# Mutating a nanobody against dynein light chain roadblock

The target is eukaryotic dynein light chain roadblock.

Target sequence: LIVFLSCCSAEVEETLKRIQSQQGVQGIIIVNSEGIPIKTTLDNSSTVQYAGLIHQLVMKARSTVRDIDPQNDLTFLRVRSKKNEIMIAPDKDYFLIVIQNPSD

Starting nanobody (numbered sequentially, not by an antibody scheme): EVQLVESGGGVVQPGGSLRLSCAASGFSIRYAMLYWYRQAAGIERELIASIVLGDLIDYVDSVKGRFTISRDNSENTMYLQMNSLRAEDTGLYYCATLKGRRHELTPVWGQGTLVTVSS

The predicted pose of the binder on its target:
Amino acid sequence: LIVFLSCCSAEVEETLKRIQSQQGVQGIIIVNSEGIPIKTTLDNSSTVQYAGLIHQLVMKARSTVRDIDPQNDLTFLRVRSKKNEIMIAPDKDYFLIVIQNPSD
Amino acid sequence: EVQLVESGGGVVQPGGSLRLSCAASGFSIRYAMLYWYRQAAGIERELIASIVLGDLIDYVDSVKGRFTISRDNSENTMYLQMNSLRAEDTGLYYCATLKGRRHELTPVWGQGTLVTVSS
């Protein structure tokens, strides 16, 4: 008997925290399409700051890609700075945001 | 529609190897959150491996060093390479991804592929 069960959010959260602890990852945030955090490995103030700023950045990047070529769409955004690299994978329903150490 | 289909299970001797596949449709695996779970008889399904953003990988201790999760973006397929198999690795293996709904994430499961490790 195969039963469809919803994954509990605690198990998902534990997976994200384990990833954060192991691989030079500073934080992981999942936000919905409106910029509201769904899951986070960071404290509340950092989560709100990243979610809000990244949502604005993604919206602008998406519009830029579409303005250059209306048949195109943003699939991935990477922002590297002196202290970290922010990787953003937009999906139809959410954005996955990973903050990690610079990779070079 | 998001779908996952596992394959590659079978019967293998202890110490042997198997490679499981998880073919995805309806979404791109390239940046998705992807998971392998297994379920032994009489036990709840347990998470064993995860891959996020293609390169961020985690394993539970019982499989670390023996199992390798990977993906092939061109085939939209995730893999689980299982080496040094033991009798306790016997079970039904599932892949999963997460799908967003308003304010929460819900899993999408495959139907499972059976791995039997026996002499």

Every structure here is predicted, and every binding outcome is computed from those structures rather than measured.

## 1. Asp55→Val and His103→Asn

Following Asp55→Val in CDR2 and His103→Asn in CDR3, the nanobody is predicted to bind more tightly than the starting design. Asp55 has no steady partner, whereas Val55 brushes target Met87. His103 only grazes target Asn32 and Ile38, while Asn103 hydrogen-bonds to that asparagine and rests against target Leu5.

The amide pairing and the small hydrophobic contact could each help, but they arrive together. Both carry forward in the incumbent, meaning the best design so far.

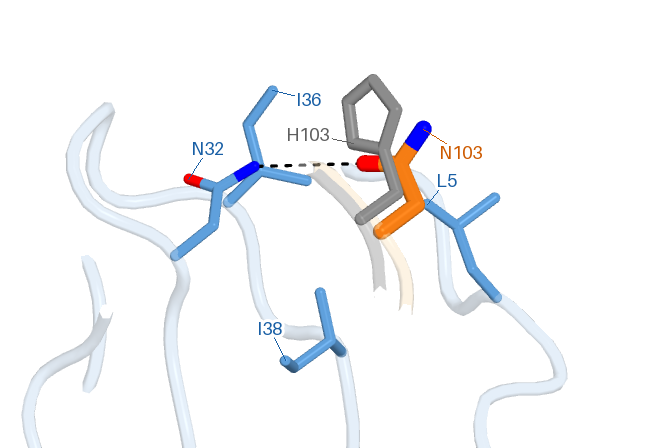
His103→Asn near target Leu5, Asn32 and Ile38, with the old side chain gray, the new one orange and target residues blue. Each close-up shows one of several predicted models, with close polar atoms joined by dashes; the discussion ignores those that don't recur across predictions.

## 2. Gly100→Lys and Pro107→Trp

Binding-wise, the Gly100→Lys plus Pro107→Trp variant is predicted to be severely impaired. In the incumbent's CDR3, Gly100 lightly touches target Asp93 and Tyr94, and Pro107 skims target Ser9 and Val12. The variant cannot be placed reliably on the target, so its contacts are unknown. Either large side chain might crowd the interface or reshape the loop, and neither is kept.

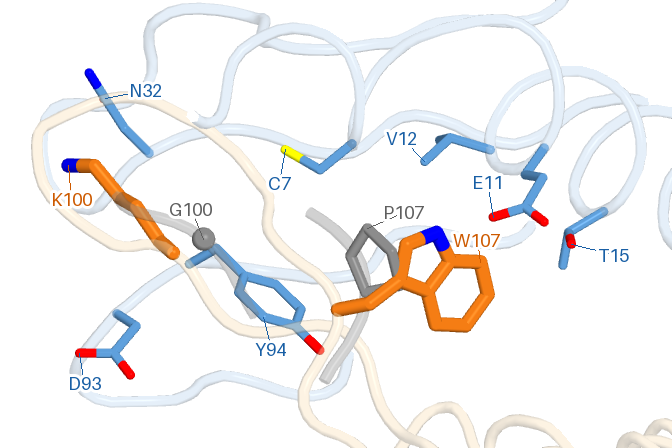
Gly100→Lys and Pro107→Trp, with target Glu11, Val12, Asp93 and Tyr94.

## 3. Thr106→Val

The binder is altered by Thr106→Val in CDR3, and its predicted grip tightens. Thr106 makes marginal contact with target Val12, while Val106 has no steady target contact at all, so the contacts do not explain the gain. Swapping a hydroxyl for a methyl might favor a useful loop shape. Val106 joins the incumbent.

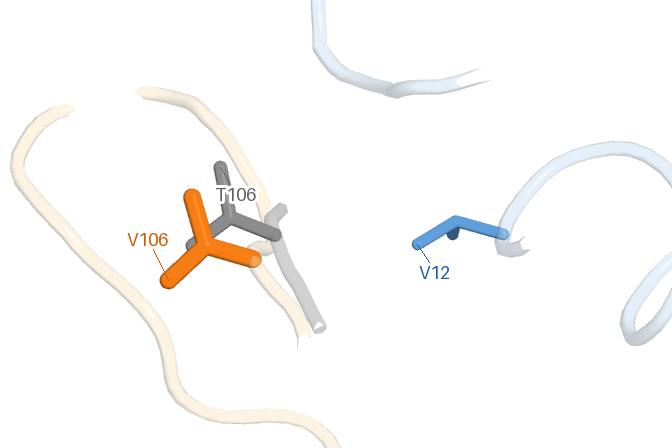
Thr106→Val beside target Val12.

## 4. Leu56→Lys and Asn103→Met

Taken as a pair, Leu56→Lys and Asn103→Met are expected to leave binding far weaker than the incumbent's. Leu56 in CDR2 lies against target Val25 and Val98, and Asn103 holds its hydrogen bond to target Asn32. No dependable bound arrangement emerges for the variant. Lysine would bring charge to a hydrophobic patch and methionine lacks the amide, so either could be responsible. The incumbent stays.

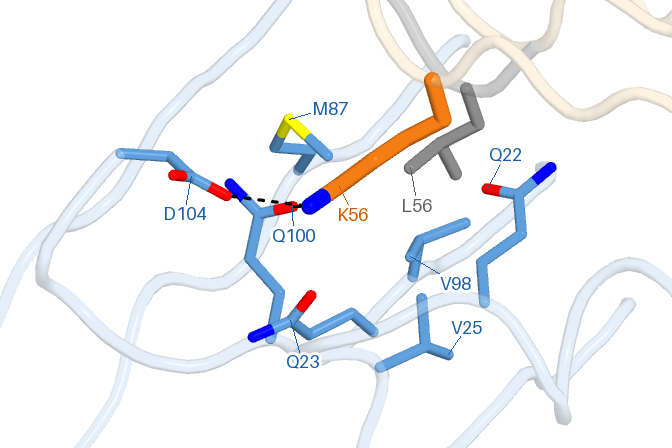
Leu56→Lys among target Val25, Met87 and Val98.

## 5. Lys99→Arg

Following Lys99→Arg in CDR3, the binder is predicted to hold the target about as tightly as the incumbent does. Lys99 only just reaches target Asp93 and Tyr94, whereas Arg99 forms salt bridges with target Asp91 and Asp93. Arginine suits this acidic loop, but the attraction may do little more than repay the cost of stripping water from the charges. Lys99 is retained.

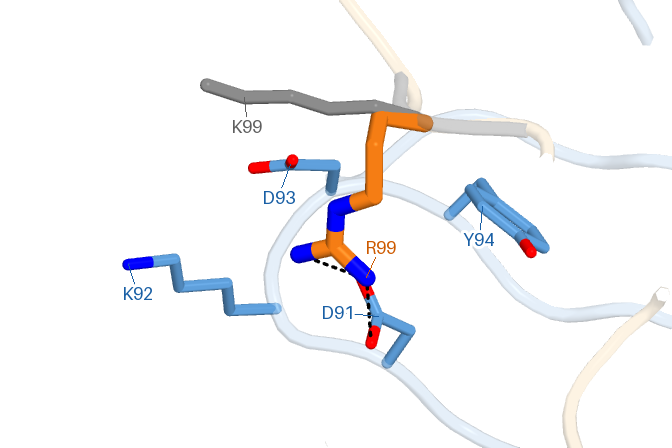
Lys99→Arg by target Asp91, Asp93 and Tyr94.

## 6. Gly100→Asn and Leu105→Phe

In terms of binding, the Gly100→Asn plus Leu105→Phe variant is modelled as much worse. Gly100 offers little contact, but Leu105 ties CDR3 down, nestling against target Val12, Ile30 and Tyr94 while its backbone hydrogen-bonds to that of target Cys7. The variant's position on the target is uncertain. A rigid ring may not fit where leucine does, though Asn100 could also be at fault. Both are dropped.

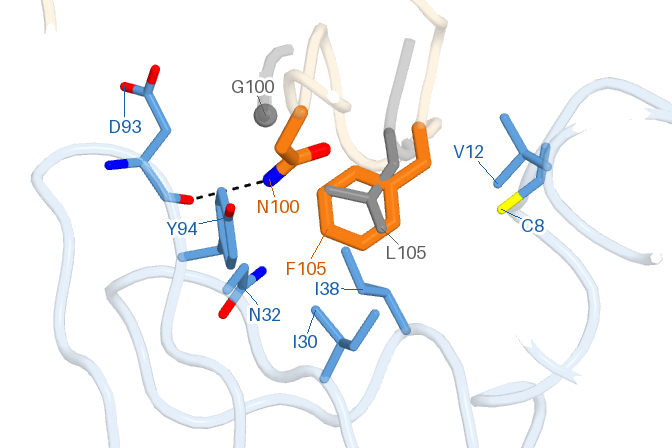
Leu105→Phe and Gly100→Asn, with target Val12, Ile30, Asp93 and Tyr94.

## 7. Lys99→Tyr

Here the binder receives Lys99→Tyr, and its computed grip loosens. Tyr99 makes the same glancing contacts as lysine, with target Asp93 and Tyr94, and binder Trp109 gains a contact with target Glu11. Those contacts do not account for the decline. Losing a positive charge beside an acidic loop might, which would fit arginine being tolerated. The incumbent stands.

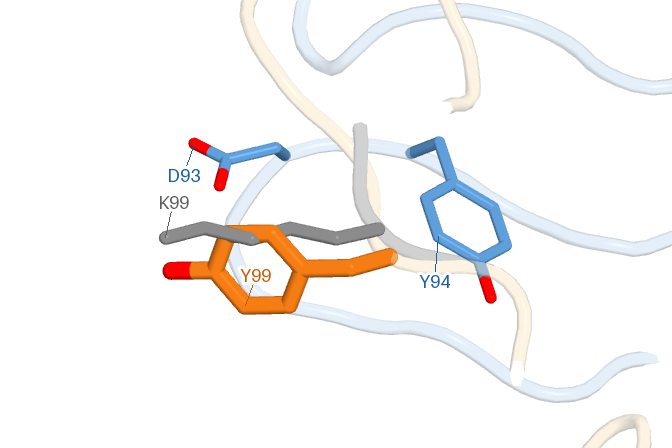
Lys99→Tyr next to target Asp93 and Tyr94.

## 8. Asp58→Gln

Taken alone, Asp58→Gln in CDR2 is expected to weaken binding greatly. Asp58 both leans on target Arg18 and forms a salt bridge with it, while the glutamine variant finds no convincing placement. A reasonable inference is that glutamine gives up the charge pairing without supplying anything in its place. It is not carried forward.

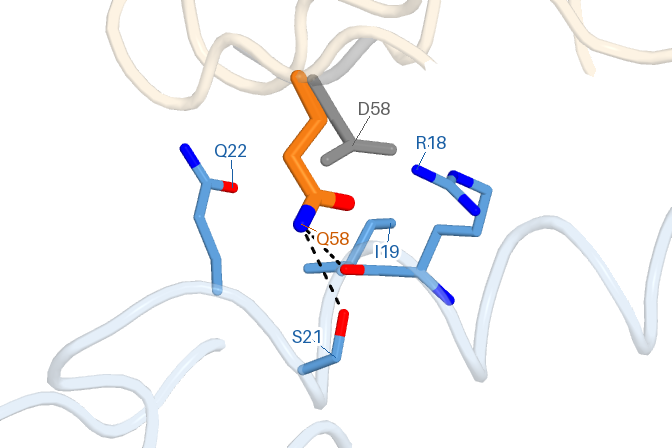
Asp58→Gln near target Arg18, Ile19 and Gln22.

## 9. Arg102→Ser

After Arg102→Ser in CDR3, predicted binding is about as tight as the incumbent's. Both residues make only faint contact with target Asn32. Since a long, charged side chain can give way to a short, neutral one, this side chain probably contributes little to the interface. The incumbent keeps Arg102.

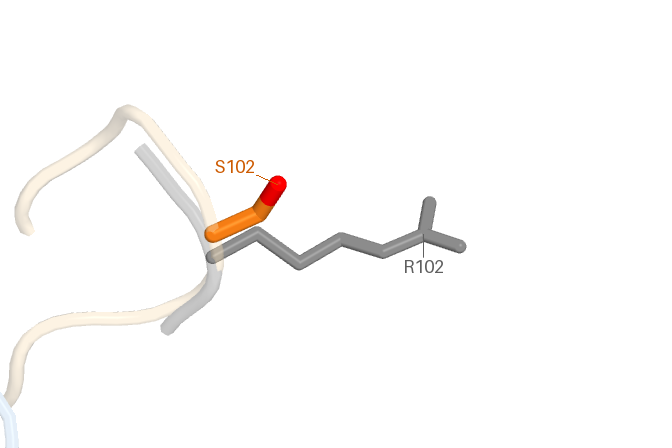
Arg102→Ser, with no target residue close enough to be drawn.

## 10. Lys99→Asp and Asn103→Leu

Binding-wise, the Lys99→Asp plus Asn103→Leu variant is computed to be badly impaired. It yields no trustworthy complex, so only the old contacts offer clues. Asp99 would put a negative charge where lysine approaches target Asp93, and Leu103 could not reproduce the side-chain hydrogen bond to target Asn32. The two effects cannot be separated, and both mutations are discarded.

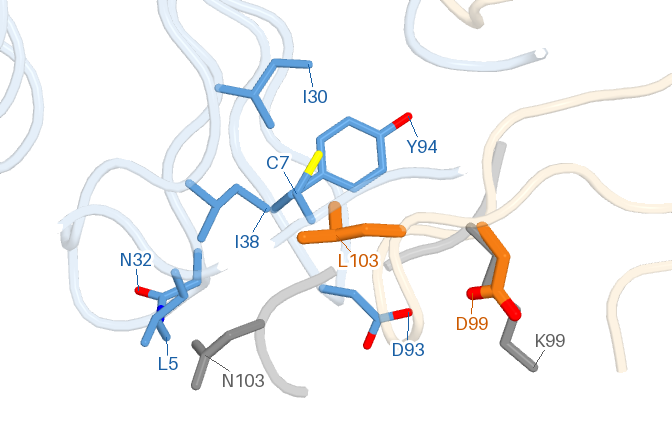
Asn103→Leu and Lys99→Asp laid onto the incumbent's pose, with target Leu5, Asn32, Asp93 and Tyr94.

## 11. Tyr31→His and Pro107→Glu

The binder is altered by Tyr31→His in CDR1 and Pro107→Glu in CDR3. Its modelled hold is thereby weakened. Tyr31 sits against target Thr75 and Phe76, while His31 keeps Phe76 and trades Thr75 for target Ala89. Glu107 does more than proline, meeting target Cys8 and hydrogen-bonding to target Ser9, including its backbone.

Elsewhere, binder Leu56 gains target Ile19, but binder Tyr35 loses its hydrogen bond to target Thr15, and binder Leu47 and Val55 part from target Glu14 and Met87, respectively. These scattered losses may outweigh the new hydrogen bonds. Neither mutation is kept.

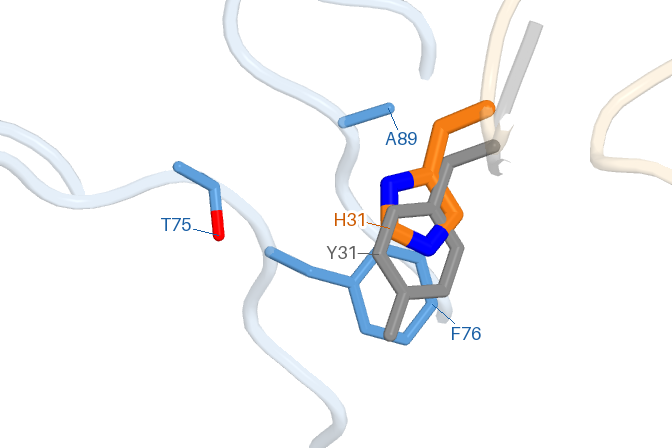
Tyr31→His with target Thr75, Phe76 and Ala89.

## 12. Asp58→Trp and Gly100→Leu

Taken together, Asp58→Trp and Gly100→Leu are expected to give tighter binding than the incumbent's. Trp58 loses the salt bridge but stays against target Arg18, and a broad aromatic ring is generally a good partner for arginine. Leu100 reaches target Asn32, Ile38, Asp93 and Tyr94, where glycine made hardly any contact.

Binder Tyr35 and the backbone of binder Tyr59 lose hydrogen bonds to target Thr15 and Arg18, respectively, and binder Asn103 leaves target Leu5. Added packing seems to more than compensate, though neither mutation can claim the gain alone. Both enter the incumbent.

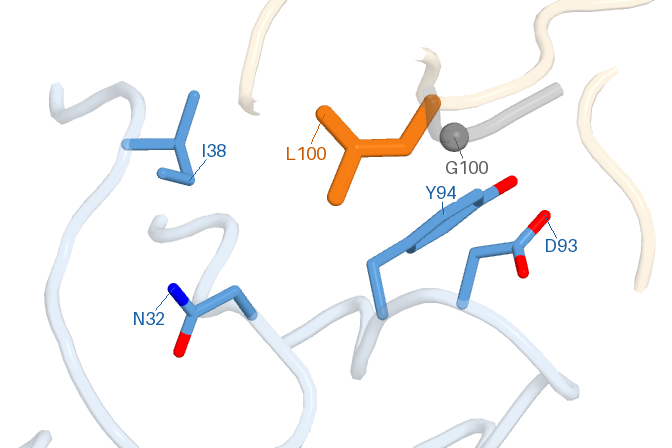
Gly100→Leu among target Asn32, Ile38, Asp93 and Tyr94.

## 13. Val52→Leu and Leu56→Asn

Following Val52→Leu and Leu56→Asn, both in CDR2, the binder is predicted to bind far less tightly. Val52 normally meets target Ile19, and Leu56 covers target Val25, Met87 and Val98. The variant has no well-defined binding mode. Leu52 may be too bulky, or Asn56 too polar for that greasy surface. The incumbent is unchanged.

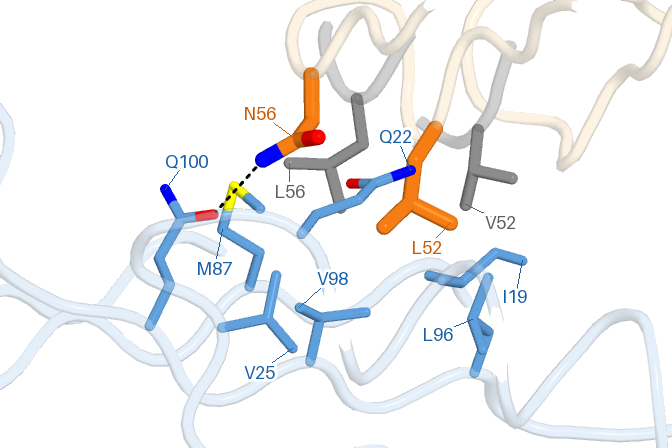
Leu56→Asn and Val52→Leu near target Ile19, Val25, Met87 and Val98.

## 14. Met33→Phe

As for binding, the Met33→Phe variant is predicted to be greatly impaired. Met33 in CDR1 rests on target Tyr94 and Leu96, and Phe33 keeps both while adding target Thr15 and Ile30. Binder Tyr31, Tyr35 and Asn103 also gain contacts. However, binder Leu47 comes away from target Glu14 and Thr15, and binder Leu56 from target Val25.

Perhaps the rigid ring shifts the nanobody where flexible methionine adapts. Touching more residues need not mean fitting better, and Met33 stays.

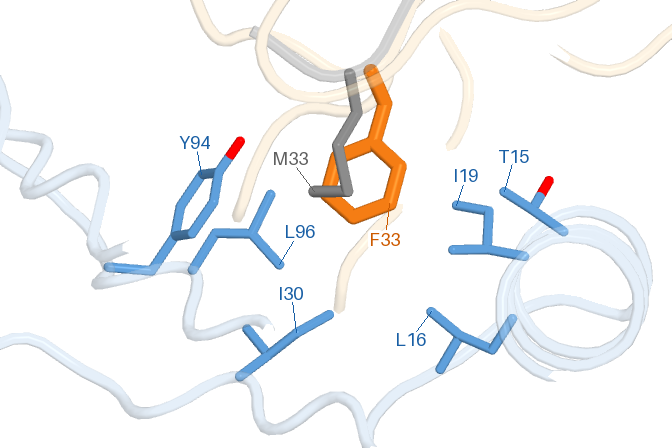
Met33→Phe amid target Thr15, Ile30, Tyr94 and Leu96.

## 15. Trp58→Asp and Leu100→Ile

The binder takes on Trp58→Asp and Leu100→Ile, and its predicted grip slackens. Asp58 recovers the salt bridge to target Arg18 in place of tryptophan's packing. Ile100 keeps target Ile38, Asp93 and Tyr94 but misses target Asn32.

Binder Tyr59 regains its backbone hydrogen bond and binder Tyr37 meets target Glu11, while binder Leu56 loses target Val25. The restored polar contacts apparently fail to offset the loss of the ring, isoleucine's different branching, or both. Trp58 and Leu100 remain.

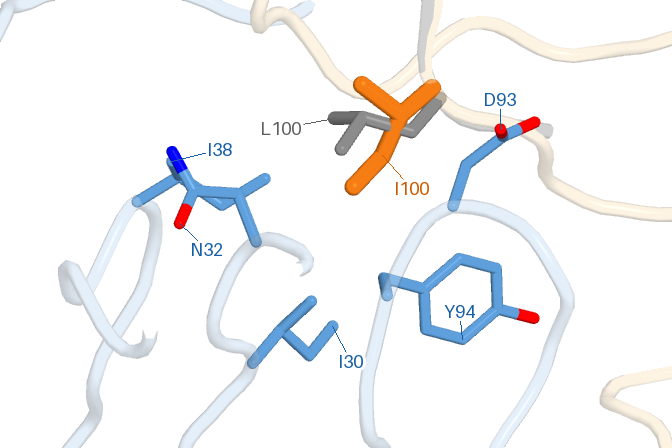
Leu100→Ile beside target Asn32, Ile38, Asp93 and Tyr94.

## 16. Lys99→Arg and Pro107→Leu

As a pair, Lys99→Arg and Pro107→Leu are expected to tighten binding relative to the incumbent. Arg99 again turns a faint contact into salt bridges with target Asp91 and Asp93. Leu107 settles onto the target helix at Glu11, Val12 and Thr15, a surface proline hardly reaches. Binder Arg45, in the framework, gains a salt bridge to target Glu11. Binder Asn103 and Leu105 pick up target Leu5 and Lys39, respectively, although binder Leu56 loses target Met87.

Arg99 alone makes little difference in variant 5, which points to Leu107, with the caveat that the background has since changed. Both mutations carry forward.

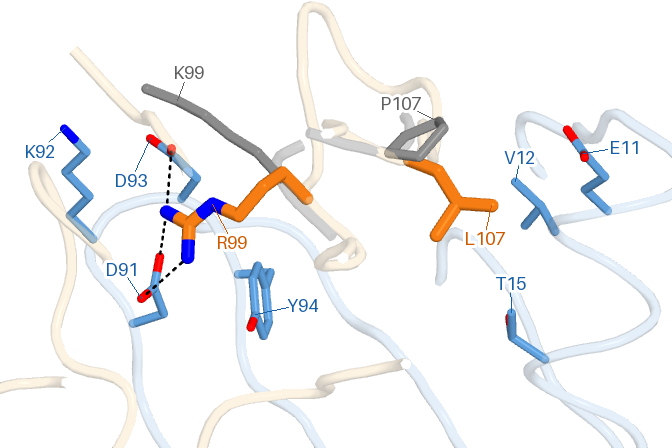
Pro107→Leu and Lys99→Arg, with target Glu11, Val12, Thr15, Asp91 and Asp93.

## 17. Tyr35→Trp and Leu100→Phe

With Tyr35→Trp in CDR1 and Leu100→Phe in CDR3, the binder is predicted to bind much less tightly. Trp35 contacts target Thr15 as tyrosine does, while Phe100 keeps leucine's partners except target Asn32. The backbone of binder Leu98 gains a hydrogen bond to target Tyr94, but binder Met33, Arg45 and Leu47 lose target Ile30, Glu11 and Glu14, respectively. One or both larger rings may push neighboring surfaces apart. Neither is adopted.

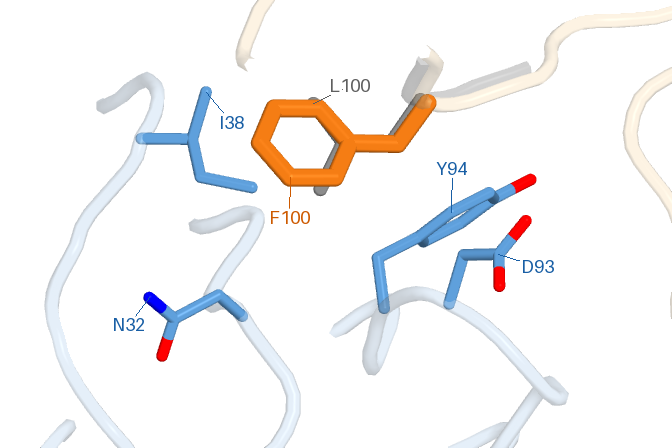
Leu100→Phe near target Asn32, Ile38, Asp93 and Tyr94.

## 18. Tyr31→Val and Leu56→Ser

Binding-wise, the Tyr31→Val plus Leu56→Ser variant is modelled as far weaker. In the incumbent, Tyr31 lies on target Thr75 and Phe76, and Leu56 on target Val25. The variant cannot be positioned with confidence. Both mutations remove nonpolar surface, so either could be the cause, and the incumbent holds.

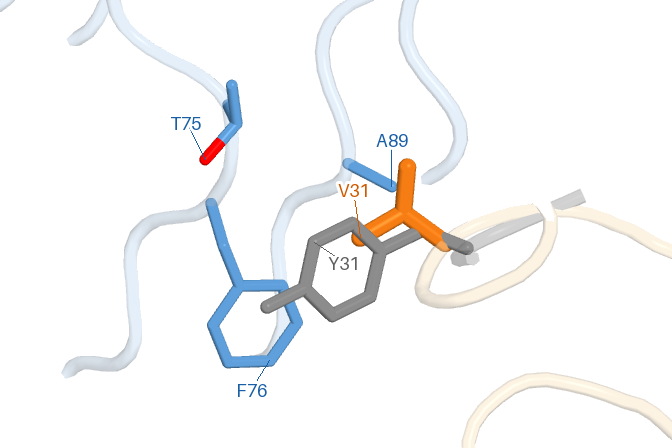
Tyr31→Val by target Thr75, Phe76 and Ala89.

## The best design and what the predictions favor

Variant 16 is the best overall, with far better predicted binding than the start. It carries Asp55→Val, Asp58→Trp, Lys99→Arg, Gly100→Leu, His103→Asn, Thr106→Val and Pro107→Leu.

Final sequence: EVQLVESGGGVVQPGGSLRLSCAASGFSIRYAMLYWYRQAAGIERELIASIVLGVLIWYVDSVKGRFTISRDNSENTMYLQMNSLRAEDTGLYYCATLRLRRNELVLVWGQGTLVTVSS

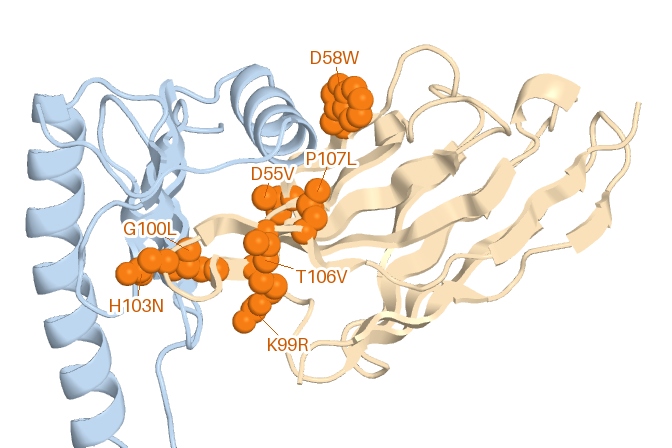
The whole final complex, with the target pale blue, the binder pale orange and side chains that differ from the start as orange spheres.

The predictions favor medium-sized hydrophobic side chains across most of this interface. Binder Met33, Leu53, Val55 and Leu105 cover the target's strands around Ile30, Met87, Tyr94 and Leu96, while binder Val52 and Leu56 meet target Ile19 and Val25. Leucine is also favored at binder position 100, against target Ile38 and Tyr94, and at 107, against the target helix. Valine is preferred at binder position 106 despite making no steady contact.

Around that core, the favored binder has aromatic Tyr31, Tyr35 and Trp58 facing target Phe76, Thr15 and Arg18, respectively. It offers an amide at position 103 to target Asn32, and a positive charge at 99 to the target's acidic loop. Binder position 102 accepts either arginine or serine.

The clearest things to avoid in the binder, each tested singly, are Phe33, Gln58 and Tyr99. Paired mutations argue less directly against polar residues at 56, smaller ones at 31, nonpolar ones at 103, and bulkier aromatics at 35, 100, 105 or 107.